The target is a TRASH domain-containing protein from Planctomycetia.

Target sequence: MRQALLALTIAFGVTLVANAADAPKLEGIKCPVSQKPVAADHHVDHKEGHVYFCCPNCPKAFKANTEKFAAKANQQLFATGQFKQVACPFSGQPVKEHAEGNNAPGFCCENCLGKYNKADEAAQLEMVFADKPFAKGFEAKEAE

Starting nanobody, numbered sequentially like the target: EVQLVESGGGLVQAGGSLRLSCVASGITIRRKAMAWYRQPPGNERDWVATITRAGTVYADSVKGRFTVSRDNAKNTLYLQMNSLEPEDTATYYCWDIPNKIWGQGTLVTVSS

The two are predicted to dock like this:
């Protein structure tokens, strides 16, 4: 009876393929340490996802000073689709307004969106993707 | 299949209290972003409260009177409504934020 062999092969293949098929899309994704393009084989577990890096040395730098790179790592978690936005990162209220652009965040009102749009890039990153606003506005994609 | 079923609505006098329940099936609500909305008669749905892993946030109109909680063992979201006013009369809905699923609704009527 070869049914058990087929089931084992399918389970093994599905497990490996499912992990590979579930990998985030990394096209255009930047390393939070170096800002260079990431490679799939350089990553660490962080929160309920994976943060990707450009080279073997950047994971070490990240682990040595996680707080320094937190906002960029969290932005990557959102940009790779590993986290969904569930609320305005400022108020915790429902999202009604979205900034323009790929992987742009949403906000509860025009005033919050306006505050975001007036800020420079560095401030935009921190006001949305620092650990506190990120925890308020974003949730890991449900795996179960 | 995800389902959300609200209950606990009814008629209550102004100043009274009610606790609404939202029983979830097909998902676990533990740490999941969930919300309560309400639809007053003849009006659009209004946001009432949101619960996330970061805590709870309330609309100004209910702050201090309403409390959201959950019982993970029963997979149930609660809305405790105190000091009810006639303006709180509405059909109340729970909302699964990431899956974008509405509950069926439960009617609350507050008489003066």
């Amino acid at each position: 009876m070869r049914q058990a062999l087929l089931a084992l092969t399918i389970a093994f293949g599905v497990t490996l393929v499912a992990n590979a098929a579930d990998a985030p899309k990394l096209e255009g994704i930047k390393c939070p340490v170096s800002q260079k393009p990431v490679a799939a084989d350089h990553h660490v577990d962080h929160k309920e996802g994976h943060v990707y890096f450009c080279c073997p040395n950047c994971p070490k730098a990240f682990k040595a000073n996680t707080e320094k790179f937190a906002a960029k790592a969290n932005q990557q978690l959102f940009a790779t689709g590993q986290f969904k936005q569930v609320a305005c990162p400022f108020s915790g209220q429902p999202v009604k307004e979205h900034a323009e652009g790929n992987n742009a965040p949403g906000f509860c009102c025009e005033n919050c969106l306006g505050k975001y749009n007036k800020a420079d890039e560095a401030a935009q990153l921190e006001m949305v993707f620092a650990d506190k606003p990120f925890a308020k506005g974003f949730e890991a994609k449900e795996a179960e | 299949e995800v389902q959300l079923v609200e209950s606990g609505g009814g008629l209550v006098q102004a100043g009274g209290s009610l606790r609404l329940s939202c029983v979830a099936s097909g998902i676990t609500i533990r740490r999941k972003a969930m919300a309560w909305y309400r639809q007053p008669p003849g009006n659009e749905r209004d946001w009432v409260a949101t619960i996330t892993r970061a805590g709870t946030v309330y609309a100004d109109s209910v702050k201090g009177r309403f409390t959201v909680s959950r019982d993970n063992a029963k997979n149930t979201l609660y809305l405790q409504m105190n000091s009810l006013e006639p303006e709180d009369t509405a059909t109340y809905y729970c909302w699964d934020i990431p899956n974008k699923i509405w509950g069926q609704g439960t009617l609350v009527t507050v008489s003066s």

All structures here are computed, and every effect on binding is a judgment drawn from how a predicted interface was rated, with nothing measured.

The first step is P98Q, in the binder's CDR3, where the proline only grazes target K84. The mutant is a far better predicted binder and becomes the baseline. Q98 rests against K84 and hydrogen-bonds to the target backbone at A140 and E142. Binder N99 also gains a hydrogen bond to E142, although binder D96 now lies near that like charge. The likely advantage is that glutamine offers reach and a polar amide, which proline lacks.

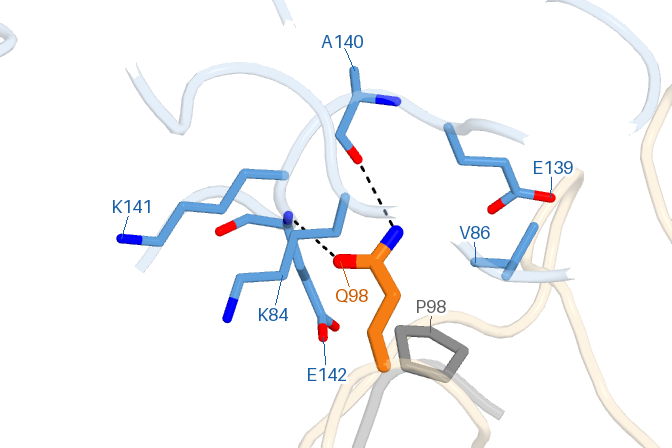
P98Q with target K84, V86 and E139 to E142, showing the old side chain in gray, the new one in orange and target residues in blue. Throughout, dashed lines are the polar contacts of just the one model drawn; some don't hold up in repeat predictions, and the text doesn't count them.

R53E reverses the charge of a CDR2 residue that forms a salt bridge with target E48. The ranking is about the same, and R53 stays. E53 has no steady contact with the target, which suggests that the salt bridge contributes little on balance.

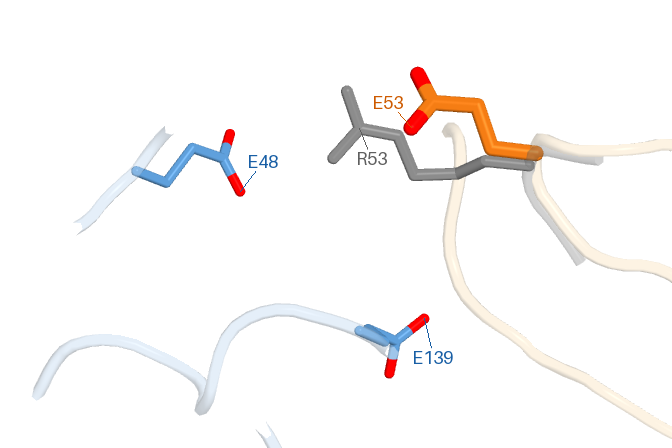
R53E with target E48 and E139.

In CDR1, K32V replaces a lysine that pairs with target E142. It outperforms the baseline in silico and is carried forward. V32 packs against E142, while binder R53 gains packing and a backbone hydrogen bond with target E139, and Q98 reaches target V86. A compact, branched side chain may let the neighboring loops settle more closely, repaying the loss of an ion pair.

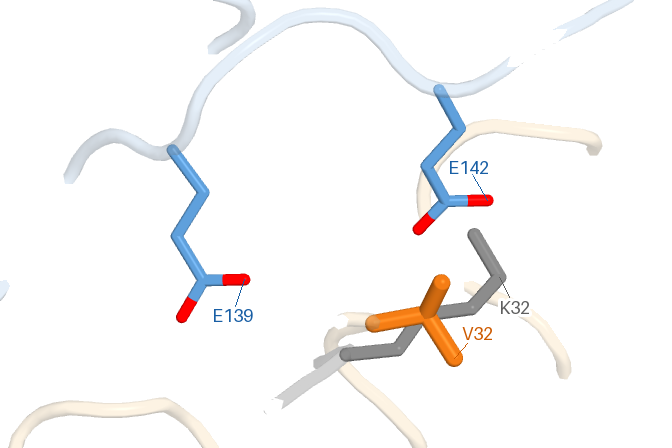
K32V with target E139 and E142.

The next step, T52R, lengthens a CDR2 residue that lightly brushes target V86, K136 and E139. This design ranks worse, so T52 is kept. Yet the arginine packs against V86 and E139, forms a salt bridge with E139, and hydrogen-bonds to the backbone of A135, K136 and F138. These contacts do not explain the decline; they may come at a cost in desolvation or strain.

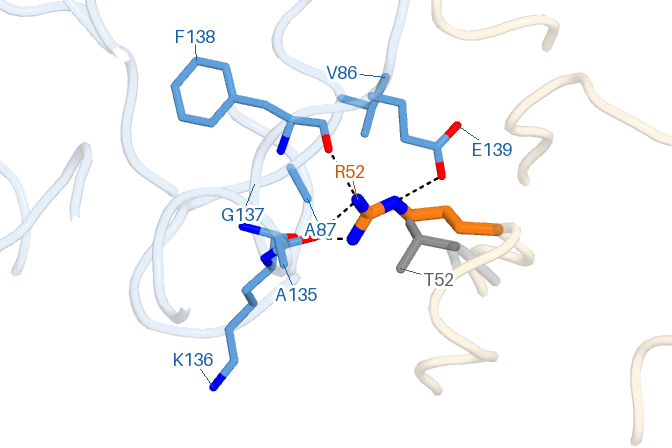
T52R with target V86, A87 and A135 to E139.

Q98Y puts an aromatic ring in place of the glutamine that lies against target K84, V86 and E142 and bonds to the backbone of A140 and E142. The result is a far poorer predicted binder, and the mutation is dropped. Y98 packs against K84, A140 and K141 and bonds to the backbone of K141 instead. The hydrogen bond from binder N99 to E142 disappears, as does the close approach of D96 to that residue. The ring probably cannot reproduce the amide's bonding geometry and shifts CDR3 away from E142.

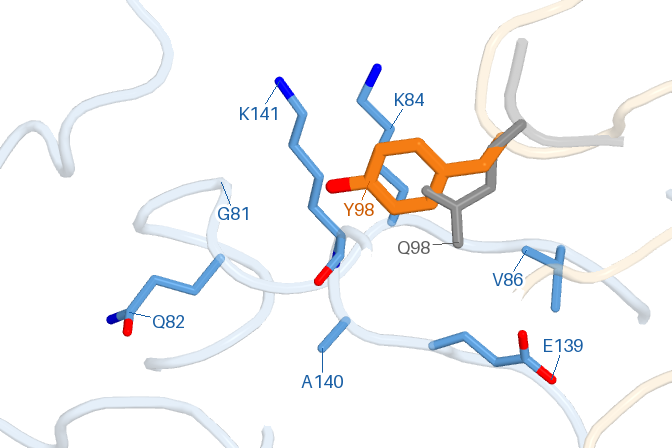
Q98Y with target G81, Q82, K84, V86 and E139 to K141.

V32A trims the binder valine that leans on target E142. The design underperforms by a wide margin in silico, and V32 remains. A32 makes no lasting target contact, and the interface rearranges. Binder Y37, T50 and T52 gain contacts with target P94, G92 and V86, respectively, while V57 leaves G92 and Q98 loses its bond to A140. Valine's benefit therefore seems to involve more than removing lysine: its bulk may hold the binder in register.

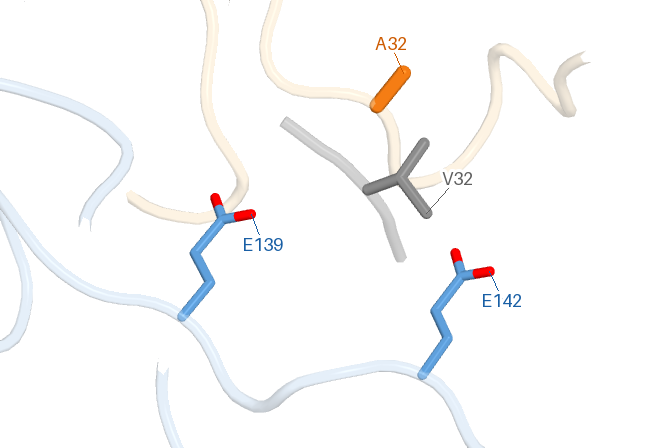
V32A with target E139 and E142.

V57I adds a carbon to the CDR2 residue that sits against target G92. It ranks worse and is set aside. I57 still packs against G92, so the contacts give no clear reason. A glycine presents essentially bare backbone, which may leave little room for a larger partner.

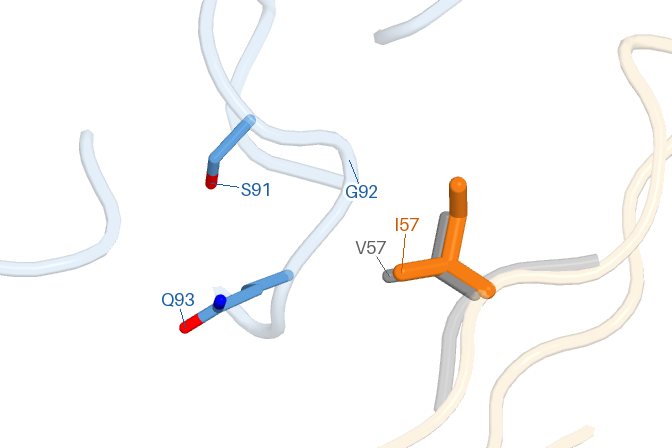
V57I with target S91, G92 and Q93.

Back in CDR3, N99R replaces the asparagine that hydrogen-bonds to target E142. The mutant is a better predicted binder, making P98Q/K32V/N99R the baseline. R99 lies along E142 and hydrogen-bonds to the backbone of A143. Its length plausibly extends the grip on the target's C-terminal segment. Positive charge may also suit this acidic stretch, though no salt bridge appears.

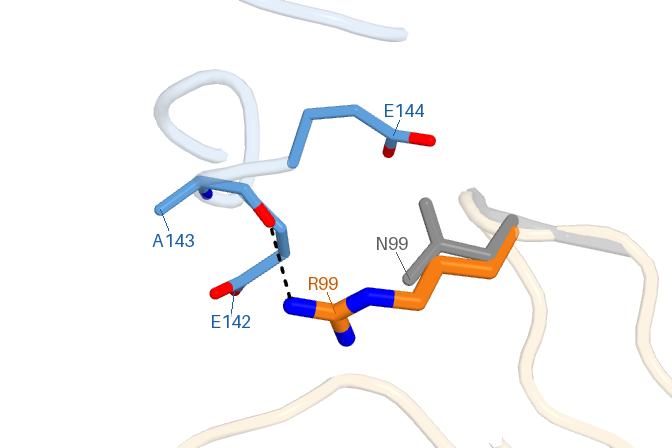
N99R with target E142, A143 and E144.

R53F alters the binder arginine that now pairs with target E48 and meets E139 through both packing and a backbone hydrogen bond. The design ranks far worse and is not retained. F53 keeps only the backbone bond, and binder R31 takes over the salt bridge to E48. That replacement does not rescue the design, perhaps because a nonpolar ring is a poor neighbor for carboxylates that need water or polar partners.

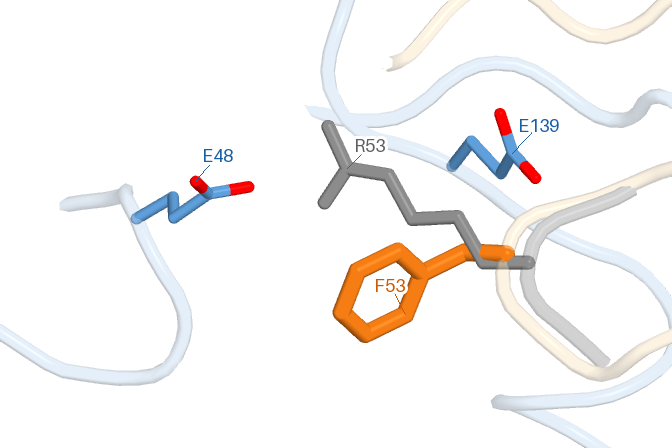
R53F with target E48 and E139.

A54Y enlarges a CDR2 residue that makes only glancing contact with target A135, K136 and E139. Predicted binding is essentially unchanged, and the baseline keeps alanine. Y54 packs against A135 and K136, in a helix of the target. There appears to be room for a ring here, but little reward for it.

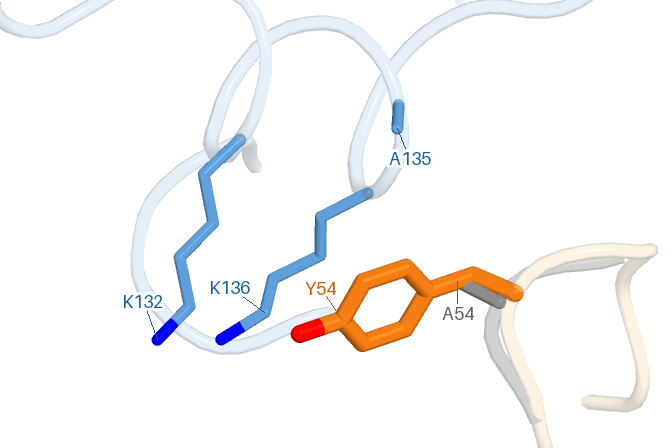
A54Y with target K132, A135 and K136.

With R53K, another basic residue replaces the arginine that engages target E48 and E139. The two designs rank about level, so arginine stays. K53 preserves the salt bridge to E48 along with the packing and backbone bond at E139. Arginine's guanidinium group thus seems to offer nothing that lysine cannot.

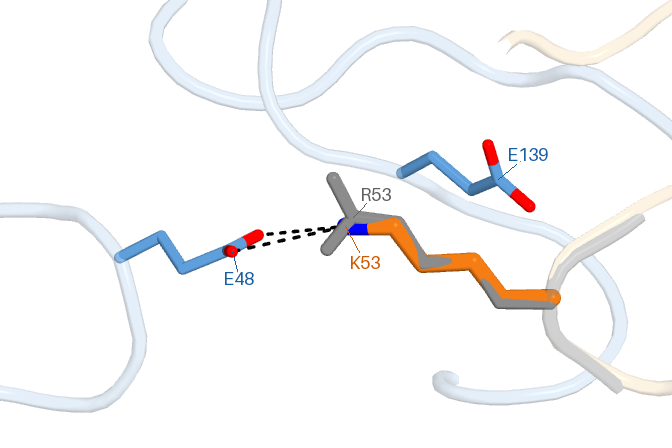
R53K with target E48 and E139.

T50Q changes a CDR2 threonine that just skims target G92 and P94. It performs much like the baseline in silico and is not adopted. Q50 hydrogen-bonds to the backbone of G92 and packs against P94. The new bond may merely repay the cost of ordering a longer side chain and displacing water.

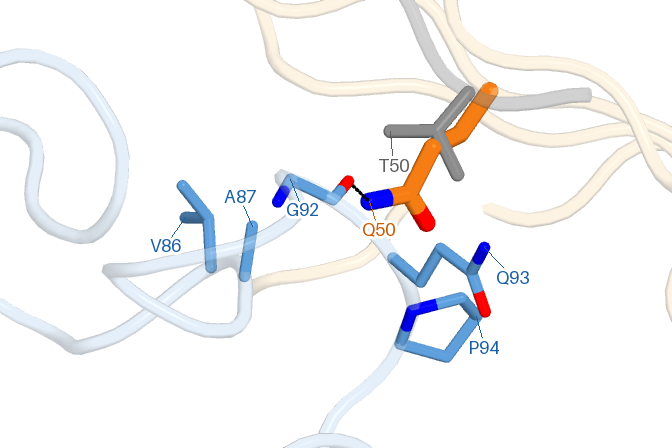
T50Q with target V86, A87 and G92 to P94.

R99G removes the binder side chain that runs along target E142 and bonds to the backbone of A143. This is a much poorer predicted binder, and R99 is retained. G99 has no stable target contact, and its neighbor Q98 stops packing against E142. Glycine probably both surrenders direct contacts and loosens CDR3, consistent with arginine's earlier advantage over asparagine.

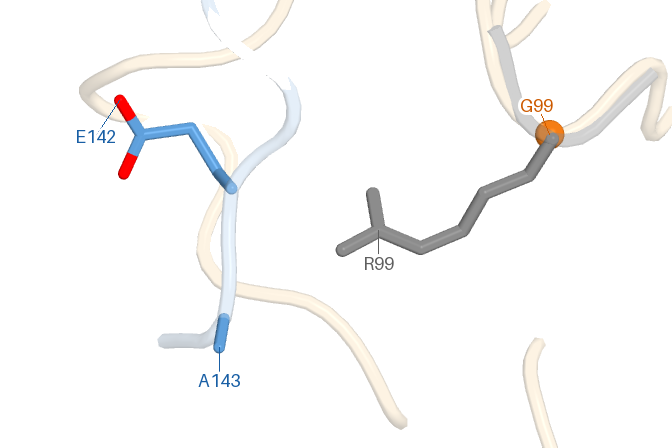
R99G with target E142 and A143.

The step R53I places a branched hydrocarbon where the binder's arginine contacts target E48 and E139. It ranks far below the baseline and is discarded. I53 only brushes target A135. Binder A33 and Q98 gain hydrogen bonds with E139, but Q98 loses its packing against V86 and E142. As with phenylalanine, a nonpolar group seems ill suited to these acidic surroundings, and here the disturbance reaches CDR3.

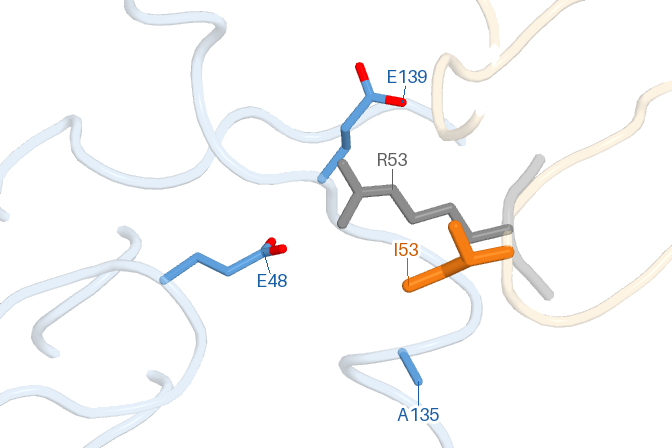
R53I with target E48, A135 and E139.

I97M swaps the CDR3 isoleucine that packs against target V86 for an unbranched residue of similar size. The mutant underperforms heavily in silico, leaving I97 in place. M97 also packs against V86, so the contacts alone do not account for the loss. Isoleucine's stiffer, branched shape may fit the valine better or help support the loop.

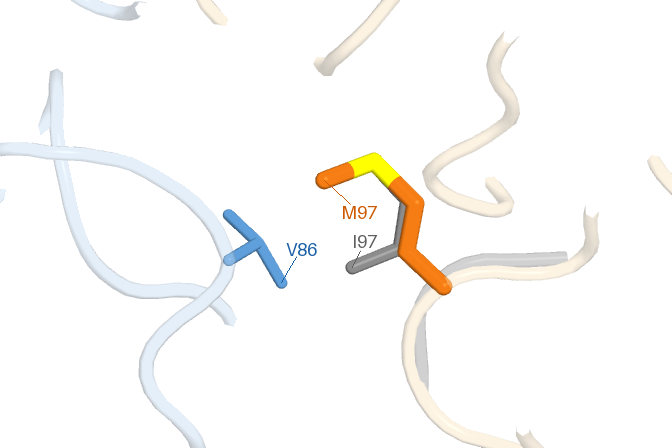
I97M with target V86.

R53N substitutes a short, neutral amide for the arginine that bridges to target E48 and lies against E139. The ranking hardly moves, and the baseline stands. N53 loses the salt bridge but keeps the packing and backbone bond at E139, to which it adds another hydrogen bond. Binder A33 gains a backbone bond with target E142. Since glutamate, lysine and asparagine each match arginine in the backgrounds tested, whereas phenylalanine and isoleucine do not, polarity appears to matter more here than charge.

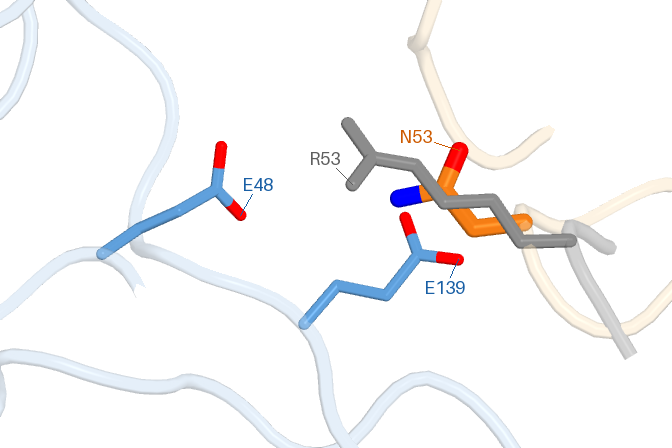
R53N with target E48 and E139.

The best design overall is K32V/P98Q/N99R, which ranks far better than the starting nanobody and has a confidently predicted interface.

Final sequence: EVQLVESGGGLVQAGGSLRLSCVASGITIRRVAMAWYRQPPGNERDWVATITRAGTVYADSVKGRFTVSRDNAKNTLYLQMNSLEPEDTATYYCWDIQRKIWGQGTLVTVSS

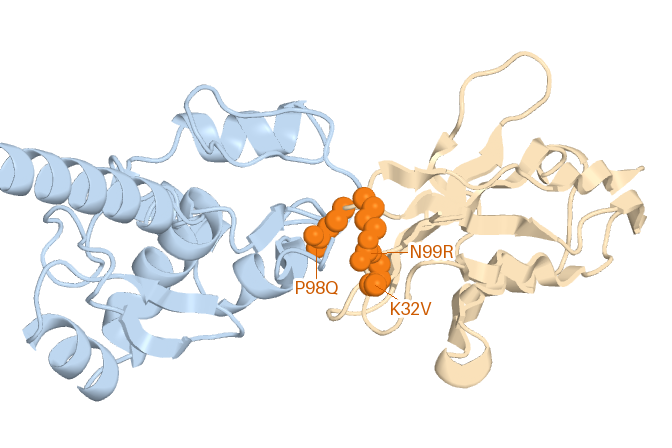
The final complex, with the target in pale blue, the binder in pale orange and the side chains that differ from the start as orange spheres.

The predictions favor a binder that combines close nonpolar packing around target V86 with hydrogen bonds to the exposed backbone from E139 to A143. CDR3 carries much of this, with branched I97 against V86, the amide of Q98 bonding to A140 and E142, and long, polar R99 reaching A143. Binder A33 also covers V86, while W47 rests on target Q93 and P94, although neither was varied. Valine is the preferred residue among those tried at binder position 57, against G92, and at position 32, where its role may be partly indirect, since it is not among the final model's steady contacts. Position 53, beside target E48 and E139, calls for a polar side chain that need not be positive.

The predictions argue against nonpolar residues at binder position 53, tyrosine at 98, methionine at 97, and stripping back the side chains at 32 or 99. They also disfavor arginine at 52 and isoleucine at 57, and show no benefit from glutamine at 50 or tyrosine at 54. On this target, an added contact or salt bridge is by itself a poor guide to predicted binding, and the favored side chains are those that fit while keeping CDR3 seated against V86 and the C-terminal segment.